# Antibody recognition of a helix-turn-helix protein from Enterococcus cecorum

The target was a helix-turn-helix domain-containing protein from Enterococcus cecorum, with the sequence: MWEKIAYQLKKKGITKYRLAQLSGLSEETLTNIKLGRSKNPSFFTIYKISVALDISLESLIPDEWKE

The starting binder was an antibody Fv: VH: QVQLQESGPGLVKPSETLSLTCTVSGGSISSEDSYWGWIRQPPGKGLEWIGSIDDDGSTNYNPSLKSRVTISVDTSKNQFSLKMNSMTAADTAVYYCARRSFILDESSGSDSTSYFEYWGQGTLVTVSS VL: QSALTQPPSVSGAPGQRVAISCTGSSANTRYGFIAHWYQQLPRTAPKLLIYGKNNRASGVPDRFSGSQSGTSASLVITGLQPEDEADYFCQSLDFTTQVRVFGTGTKVTVL

In silico complex, binder last:
Amino acid sequence: MWEKIAYQLKKKGITKYRLAQLSGLSEETLTNIKLGRSKNPSFFTIYKISVALDISLESLIPDEWKE
Amino acid sequence: QVQLQESGPGLVKPSETLSLTCTVSGGSISSEDSYWGWIRQPPGKGLEWIGSIDDDGSTNYNPSLKSRVTISVDTSKNQFSLKMNSMTAADTAVYYCARRSFILDESSGSDSTSYFEYWGQGTLVTVSS
Amino acid sequence: QSALTQPPSVSGAPGQRVAISCTGSSANTRYGFIAHWYQQLPRTAPKLLIYGKNNRASGVPDRFSGSQSGTSASLVITGLQPEDEADYFCQSLDFTTQVRVFGTGTKVTVL
């Protein structure tokens, strides 16, 4: 999951901190996803990230979850 | 146990630049999950967050101070520093360095937020002509 | 990003219960209000007391506890002791700006 987020951050030229501002999530919440500590991010967490990045929820799905 | 110690001048003239260093011992400044920050307290008043450095090396500053503040890290010396331009009498305060920590538990959809677990002893900086 | 609101002072006799409020706004909550608490003895650095909902830092007596409801948090001291006379600060996050925000501070006086 973080790989998809990181790709979008690089593509848009924004930081994890800026994503926290845009999504209204704490930066610590994003760090827990980055470090693999957040095993089950809530649907609303993922939704807020998708809205902040202006992308579909599907764009955040790890490739190994797709057939 | 992580320990922090501030160092720098106790007296700064108006309009000049404050430069403070925090030396970290009992742990690595570049360890994962470690955030380092500066907080100040005018005498007899409350605490104000100045800024911090995140796990990816990026800096975040209180918007009220952002134009005047730079925080940097020297990993070879296990130190981080604060520079603050254009000092005025209103900037007279005790300056603390601190380590931010946060809980890794996200249960029930609660966001993680940071607390300041370890503090330096503080250093008084007086701005006077 | 206004400071979190605390009463300027509270007081109690030894053995009594005191409570310190810490009031934020909707900017400080997403899934609830989480406040961290610090004790500052005279002429010393702040010391972490309570973090998260109600986790005591190492060495903190169990007479100290925290709670949260809505946009407000409370630090409760039961069995008040003379050494509890100090300033107490809450701290949270402004989720809109990512600013780390402290409370206005409360002086606890032991009578």

The Fv lay across a largely polar site, running from the helix bearing Y17 and A20, through the G24–S26 turn, along the helix bearing E27, E28 and N32, and into the loop at R37. Target residues have no prefix here, whereas H: and L: mark the binder's heavy and light chains, each numbered sequentially.

All structures and effects on binding were computed, and none was measured experimentally. Each step was compared with the reference, the best design up to that point.

## The R37 loop and the light-chain contacts

The first step, H:L104F in CDR-H3, was computed to be favorable. Leucine had rested against N32 and R37, and phenylalanine kept these contacts while extending to S38. A flat ring probably suited the planar amide and guanidinium groups better than a branched chain did. This variant became the reference.

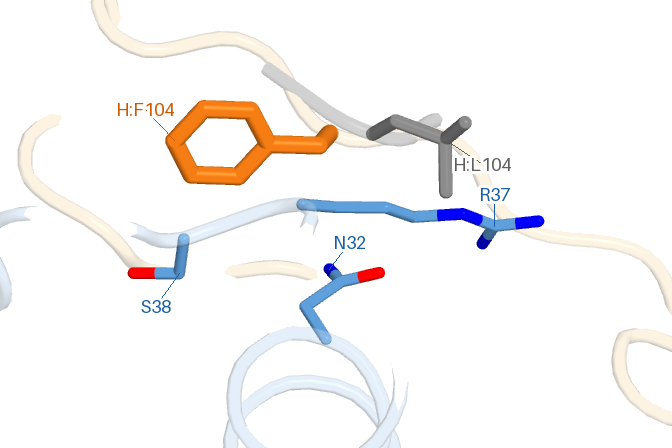
H:L104F beside N32, R37 and S38, with the old side chain gray, the new one orange and target residues blue. Here and below, any dashes link polar atoms that lie close in one sampled model; the description keeps to bonds found in a majority of the models.

For L:Q98T in CDR-L3, the computed effect was strongly unfavorable, and the mutation was discarded. Glutamine had lain against Y17, A20 and Q21 and hydrogen-bonded to the backbone of L25 and E27. With threonine, the complex could not be modelled reliably. Although also polar, threonine was probably too short to reach that backbone.

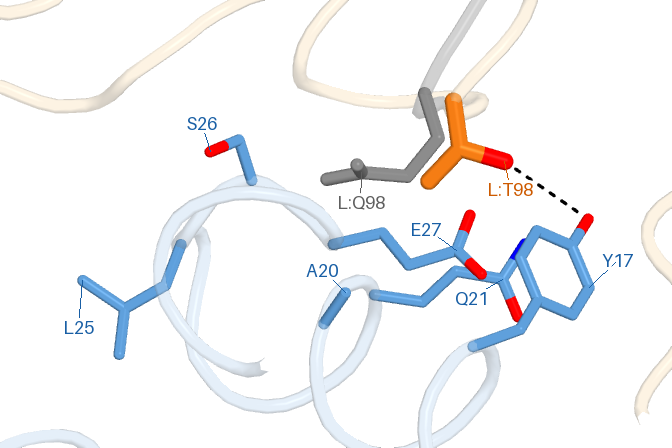
L:Q98T with Y17, A20, Q21, L25, S26 and E27.

L:Y31F in CDR-L1 made essentially no computed difference. Either ring leaned on F44, and the neighboring L:R30 also met F44 in the variant. The tyrosine hydroxyl thus seemed dispensable, but the reference was left unchanged.

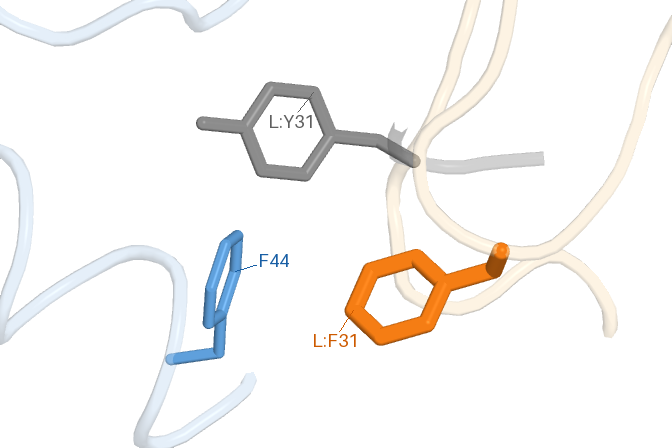
L:Y31F near F44, with the old binder superposed on the new pose.

Back in CDR-H3, H:F104H was computed to be neutral and was not adopted. Histidine stayed against R37 and made a backbone hydrogen bond to N32, but lost S38. Gains elsewhere, including a salt bridge from H:D54 to K16, came with losses at L35, T31 and E28. The tolerance of histidine fitted a preference for a flat ring, although these shifts may simply have cancelled.

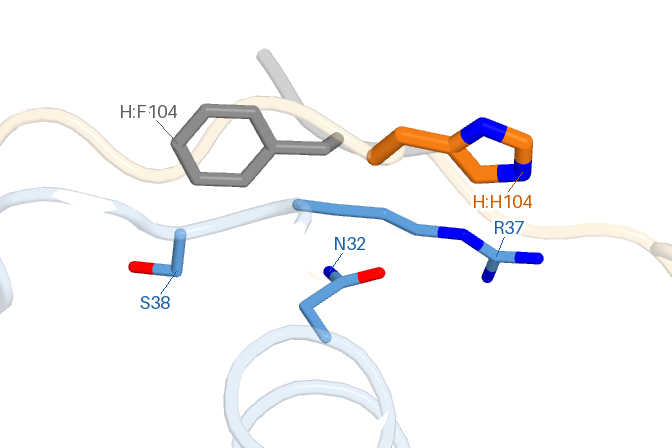
H:F104H with N32, R37 and S38.

The next step combined H:F104Y and H:S114N in CDR-H3 with L:L93K in CDR-L3, and was computed to be highly unfavorable. In the reference, H:F104 covered the R37 loop, H:S114 hydrogen-bonded to E28 through both backbone and side chain, and L:L93 touched S26. The variant had no dependable binding mode and was dropped. Crowding at E28 or a charge placed against S26 might have contributed, but no single mutation could be blamed.

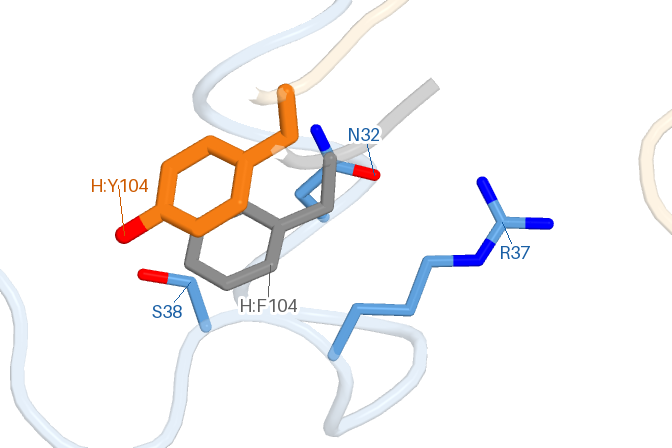
H:F104Y near N32, R37 and S38, with the variant superposed on the earlier design's pose.

## CDR-H2 and the surroundings of K16 and E27

Computation gave a favorable result for H:S58Y in CDR-H2. Serine had only grazed T15, whereas the longer tyrosine settled against it. A salt bridge from H:D56 to K16 and a backbone hydrogen bond from L:T97 to Q21 also appeared. The ring plausibly filled unused space at the edge of the site, and the variant became the new reference.

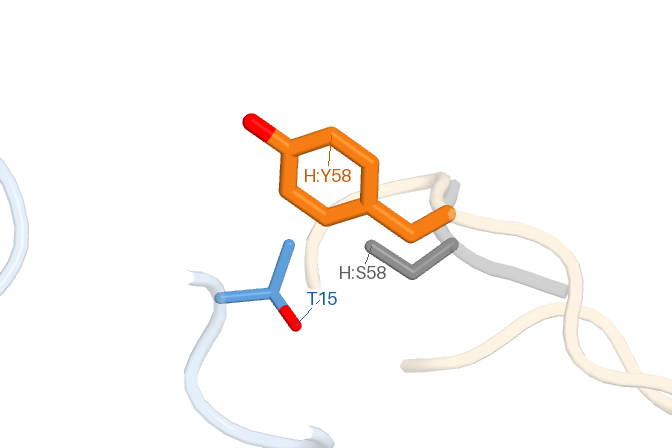
H:S58Y next to T15.

H:D55S, in the same loop, was computed to be unfavorable and was not retained. The aspartate had formed salt bridges with K16 and K34, despite lying near the similarly charged E27. Serine made no lasting contact, and H:D54 lost its packing against E27. In this setting, attraction to the lysines apparently outweighed the repulsion.

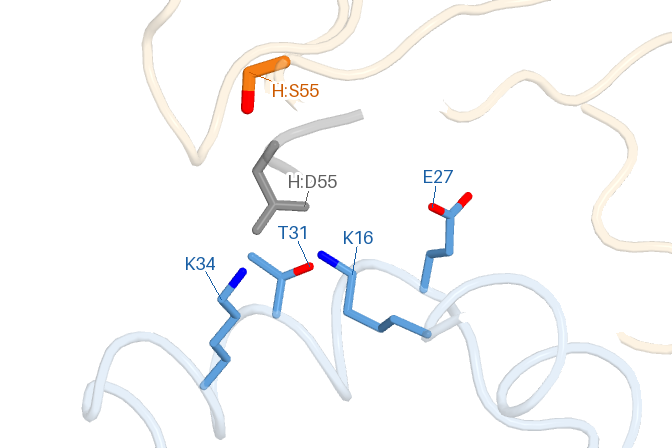
H:D55S among K16, E27, T31 and K34.

Together, H:Y35M in CDR-H1, H:F102Y in CDR-H3 and L:T29V in CDR-L1 left predicted binding about the same. Methionine gave up the tyrosine's contact with E27 and hydrogen bond to T31, retaining only a marginal touch on T31. H:Y102 stayed against E28 and N32 and lost T31, but added a hydrogen bond to R37. Neither residue at L:29 engaged the target steadily. Gains and losses may have balanced, and the reference stood.

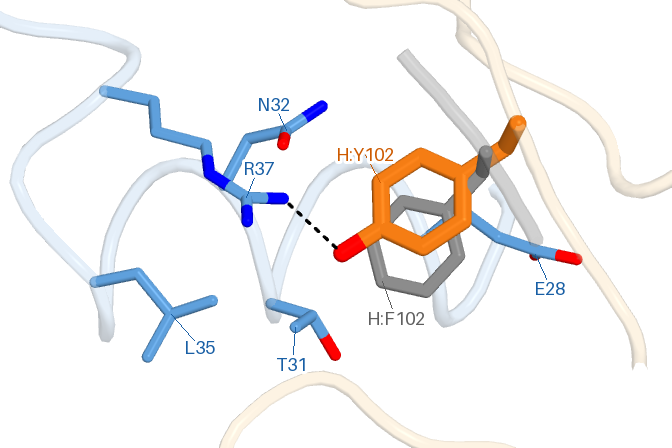
H:F102Y with E28, T31, N32, L35 and R37.

The computed effect of H:D56N in CDR-H2 was unfavorable, so aspartate was kept. It had paired with K16 and K34, whereas asparagine found no steady partner. The salt bridges from H:D55 to K16 and from H:D33 to R37 also disappeared, with H:D33 pairing with K16 instead. Because asparagine is nearly the same size as aspartate, the missing charge was the likely cause.

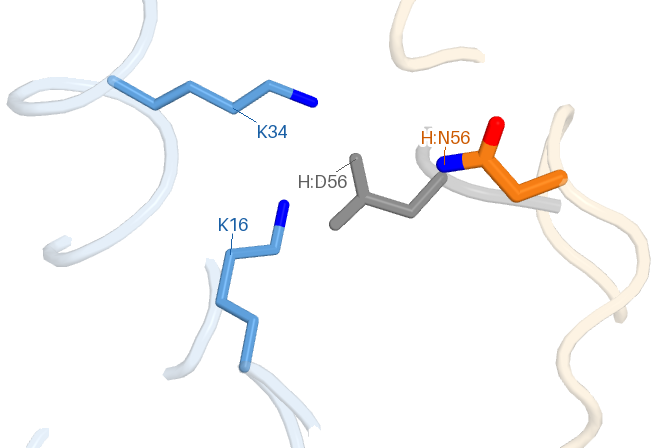
H:D56N near K16 and K34.

H:Y58G in CDR-H2, with H:D111Q and H:S114R in CDR-H3, was computed to be markedly unfavorable and was set aside. No reliable complex emerged. The mutations removed the ring against T15, altered a residue that scarcely reached T29, and replaced the serine bonded to E28 with a much larger side chain. Their individual effects could not be separated.

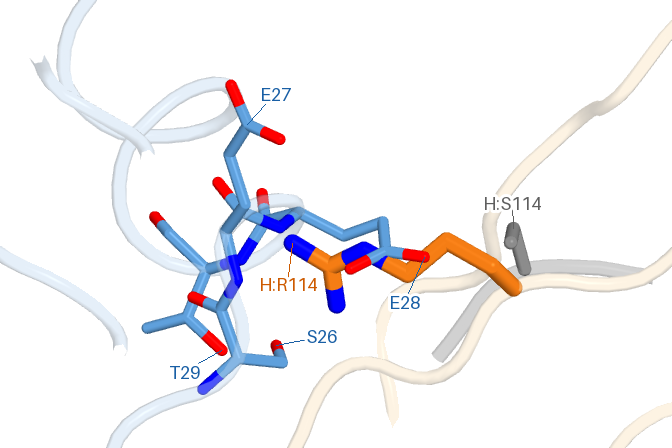
H:S114R near S26, E27, E28 and T29, with the variant superposed on the earlier design's pose.

Another step joined H:Y35M and H:F102Y to H:D54Y in CDR-H2, and the combination was computed to be favorable. H:D54 had held a negative charge close to E27, whereas tyrosine hydrogen-bonded to that glutamate and lay against both it and Y17. H:Y102 touched E28 and again bonded to R37, losing T31 and N32, while H:M35 had no steady contact. Elsewhere, H:D56 engaged Y17, H:D33 met L35, and H:D55 lost its lysine salt bridges along with its proximity to E27.

Since H:Y35M and H:F102Y had been neutral alongside L:T29V, replacing repulsion with a hydrogen bond at H:54 was a plausible source of the gain, although H:D54Y was never tested alone. All three mutations entered the reference.

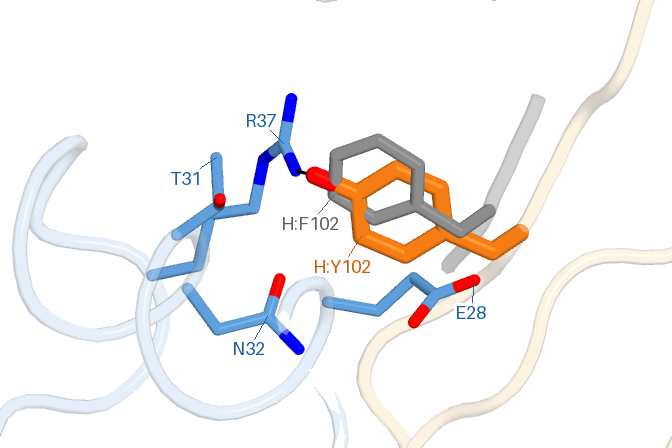
H:F102Y with E28, T31, N32 and R37.

## The E28 helix, Y17 and the rim of the site

H:S112R in CDR-H3 was computed to be strongly unfavorable and was rejected. Serine had made backbone hydrogen bonds to S26 and T29, bonded to N32 and rested against E28. Arginine retained only the bond to S26. H:S114 also lost its backbone bond to E28, and L:F95 left S26. Despite new contacts at L35, N32 and S38, the bulky side chain seemed to disturb a closely fitted stretch of the loop.

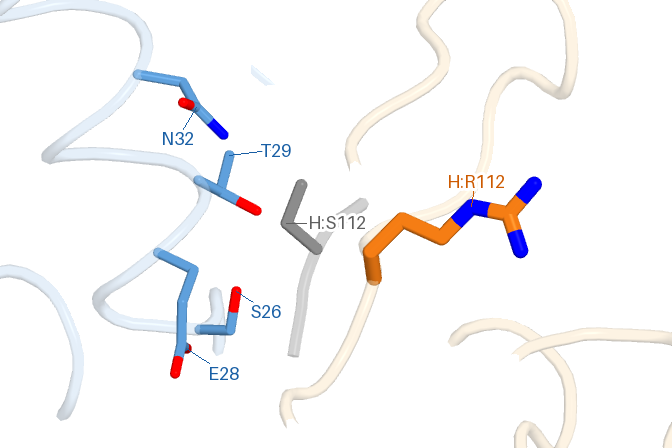
H:S112R with S26, E28, T29 and N32.

For H:D56L in CDR-H2, computation indicated a large unfavorable effect, and the reference was unchanged. By this stage the aspartate lay against Y17 and hydrogen-bonded to it. Leucine made no persistent contact, and H:Y54 lost its bond to E27, although L:Q98 regained one to the E27 backbone. Taken with H:D56N, this suggested that the position needed a carboxylate, whether its partners were lysines or a tyrosine.

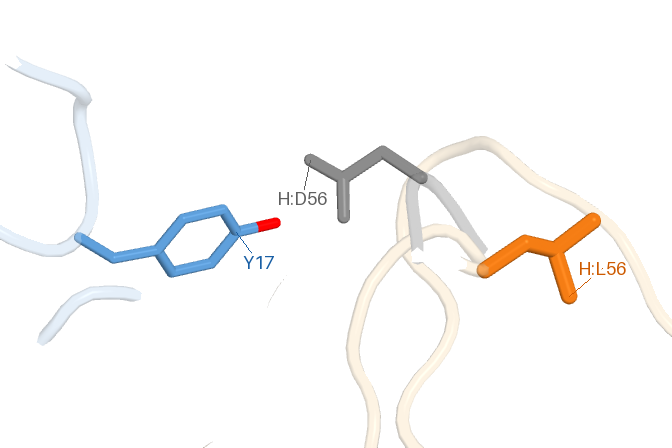
H:D56L beside Y17.

The combination of H:Y58Q, H:F104L and L:Y31D was computed to be very unfavorable and was not carried forward. It removed aromatic rings from CDR-H2, CDR-H3 and CDR-L1, which had respectively covered Y17, the N32, R37 and S38 patch, and F44 with K48. The variant could not be placed on the target with confidence. Leucine at H:104 had already fared worse than phenylalanine, but that did not establish its share of this loss.

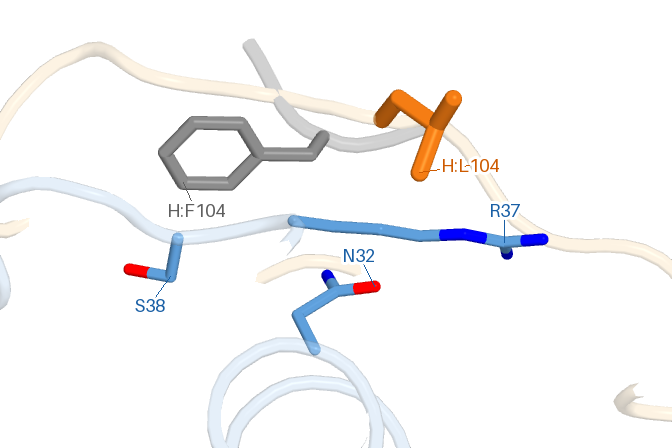
H:F104L with N32, R37 and S38.

Tested alone, H:S114R in CDR-H3 was computed to be severely unfavorable, so serine remained. Its close hydrogen bonding to E28 gave way to a complex too uncertain to interpret. Arginine might seem a natural partner for glutamate, but there was probably no room for it here. This mutation could by itself have accounted for the loss seen with H:Y58G and H:D111Q.

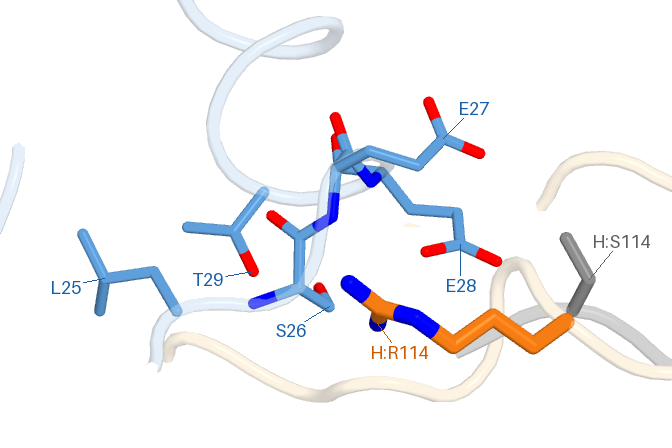
H:S114R near L25, S26, E27, E28 and T29, with the variant superposed on the earlier design's pose.

H:S110Y, also in CDR-H3, had no appreciable computed effect and was not adopted. Serine had brushed T29, S38 and S42, while tyrosine made firmer contact with S42 alone. This peripheral position evidently had space for a ring but gained little from one.

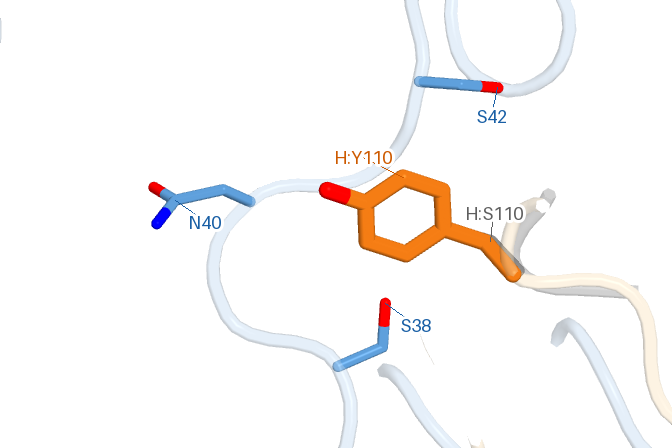
H:S110Y near S38, N40 and S42.

Introducing H:Y102R and H:S114K in CDR-H3 with L:F95I in CDR-L3 was computed to be highly unfavorable, and the reference was retained. The original residues had bridged E28 and R37, bonded to E28, and rested on S26, respectively. No trustworthy complex was obtained. Lysine at H:114 may have crowded the site as arginine apparently did, and H:R102 may have repelled R37, but neither effect was isolated.

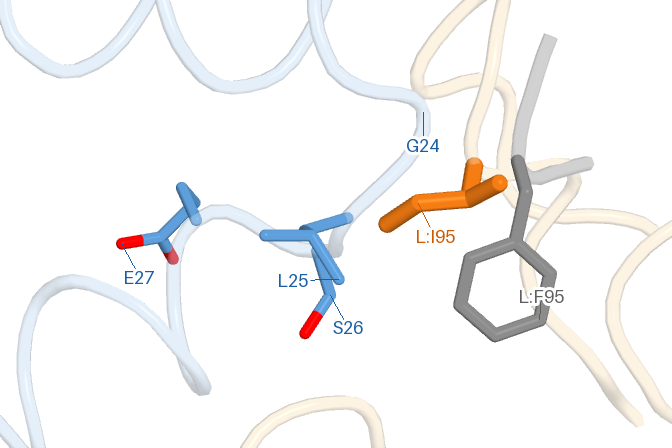
L:F95I near G24, L25, S26 and E27, with the variant superposed on the earlier design's pose.

## The resulting interface

The best design carried H:Y35M, H:D54Y, H:S58Y, H:F102Y and H:L104F, with an unchanged light chain. Its interface was modelled with confidence, and its predicted binding was far more favorable than that of the starting Fv. Its sequence was: VH: QVQLQESGPGLVKPSETLSLTCTVSGGSISSEDSMWGWIRQPPGKGLEWIGSIYDDGYTNYNPSLKSRVTISVDTSKNQFSLKMNSMTAADTAVYYCARRSYIFDESSGSDSTSYFEYWGQGTLVTVSS VL: QSALTQPPSVSGAPGQRVAISCTGSSANTRYGFIAHWYQQLPRTAPKLLIYGKNNRASGVPDRFSGSQSGTSASLVITGLQPEDEADYFCQSLDFTTQVRVFGTGTKVTVL

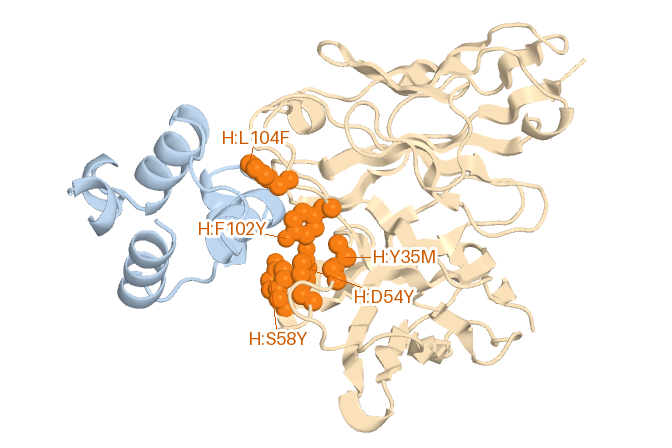
The final complex, with the target pale blue, the binder pale orange and side chains that differ from the start shown as orange spheres.

At the center of this site, the predictions favored small polar residues, with serines at H:112 and H:114 bonding closely to S26, E28, T29 and N32. Positive charge for E27 and E28 came from H:R100 and L:R100, which were never varied. The long glutamine at L:98 reached the backbone of the turn, beside L:L93 and L:F95 on S26.

Around that center, the predictions favored rings: phenylalanine or histidine at H:104 against R37, and tyrosine at H:58 near T15 and Y17. Tyrosines at H:54 and H:102, bonded to E27 and R37, had support only in combination. Either tyrosine or phenylalanine served at L:31 against F44. Aspartate was preferred at H:56, and at H:55 while it paired with K16 and K34.

The changes to avoid, according to the predictions, were long basic side chains at H:112 or H:114, shortening of L:Q98 and removal of the carboxylate at H:56.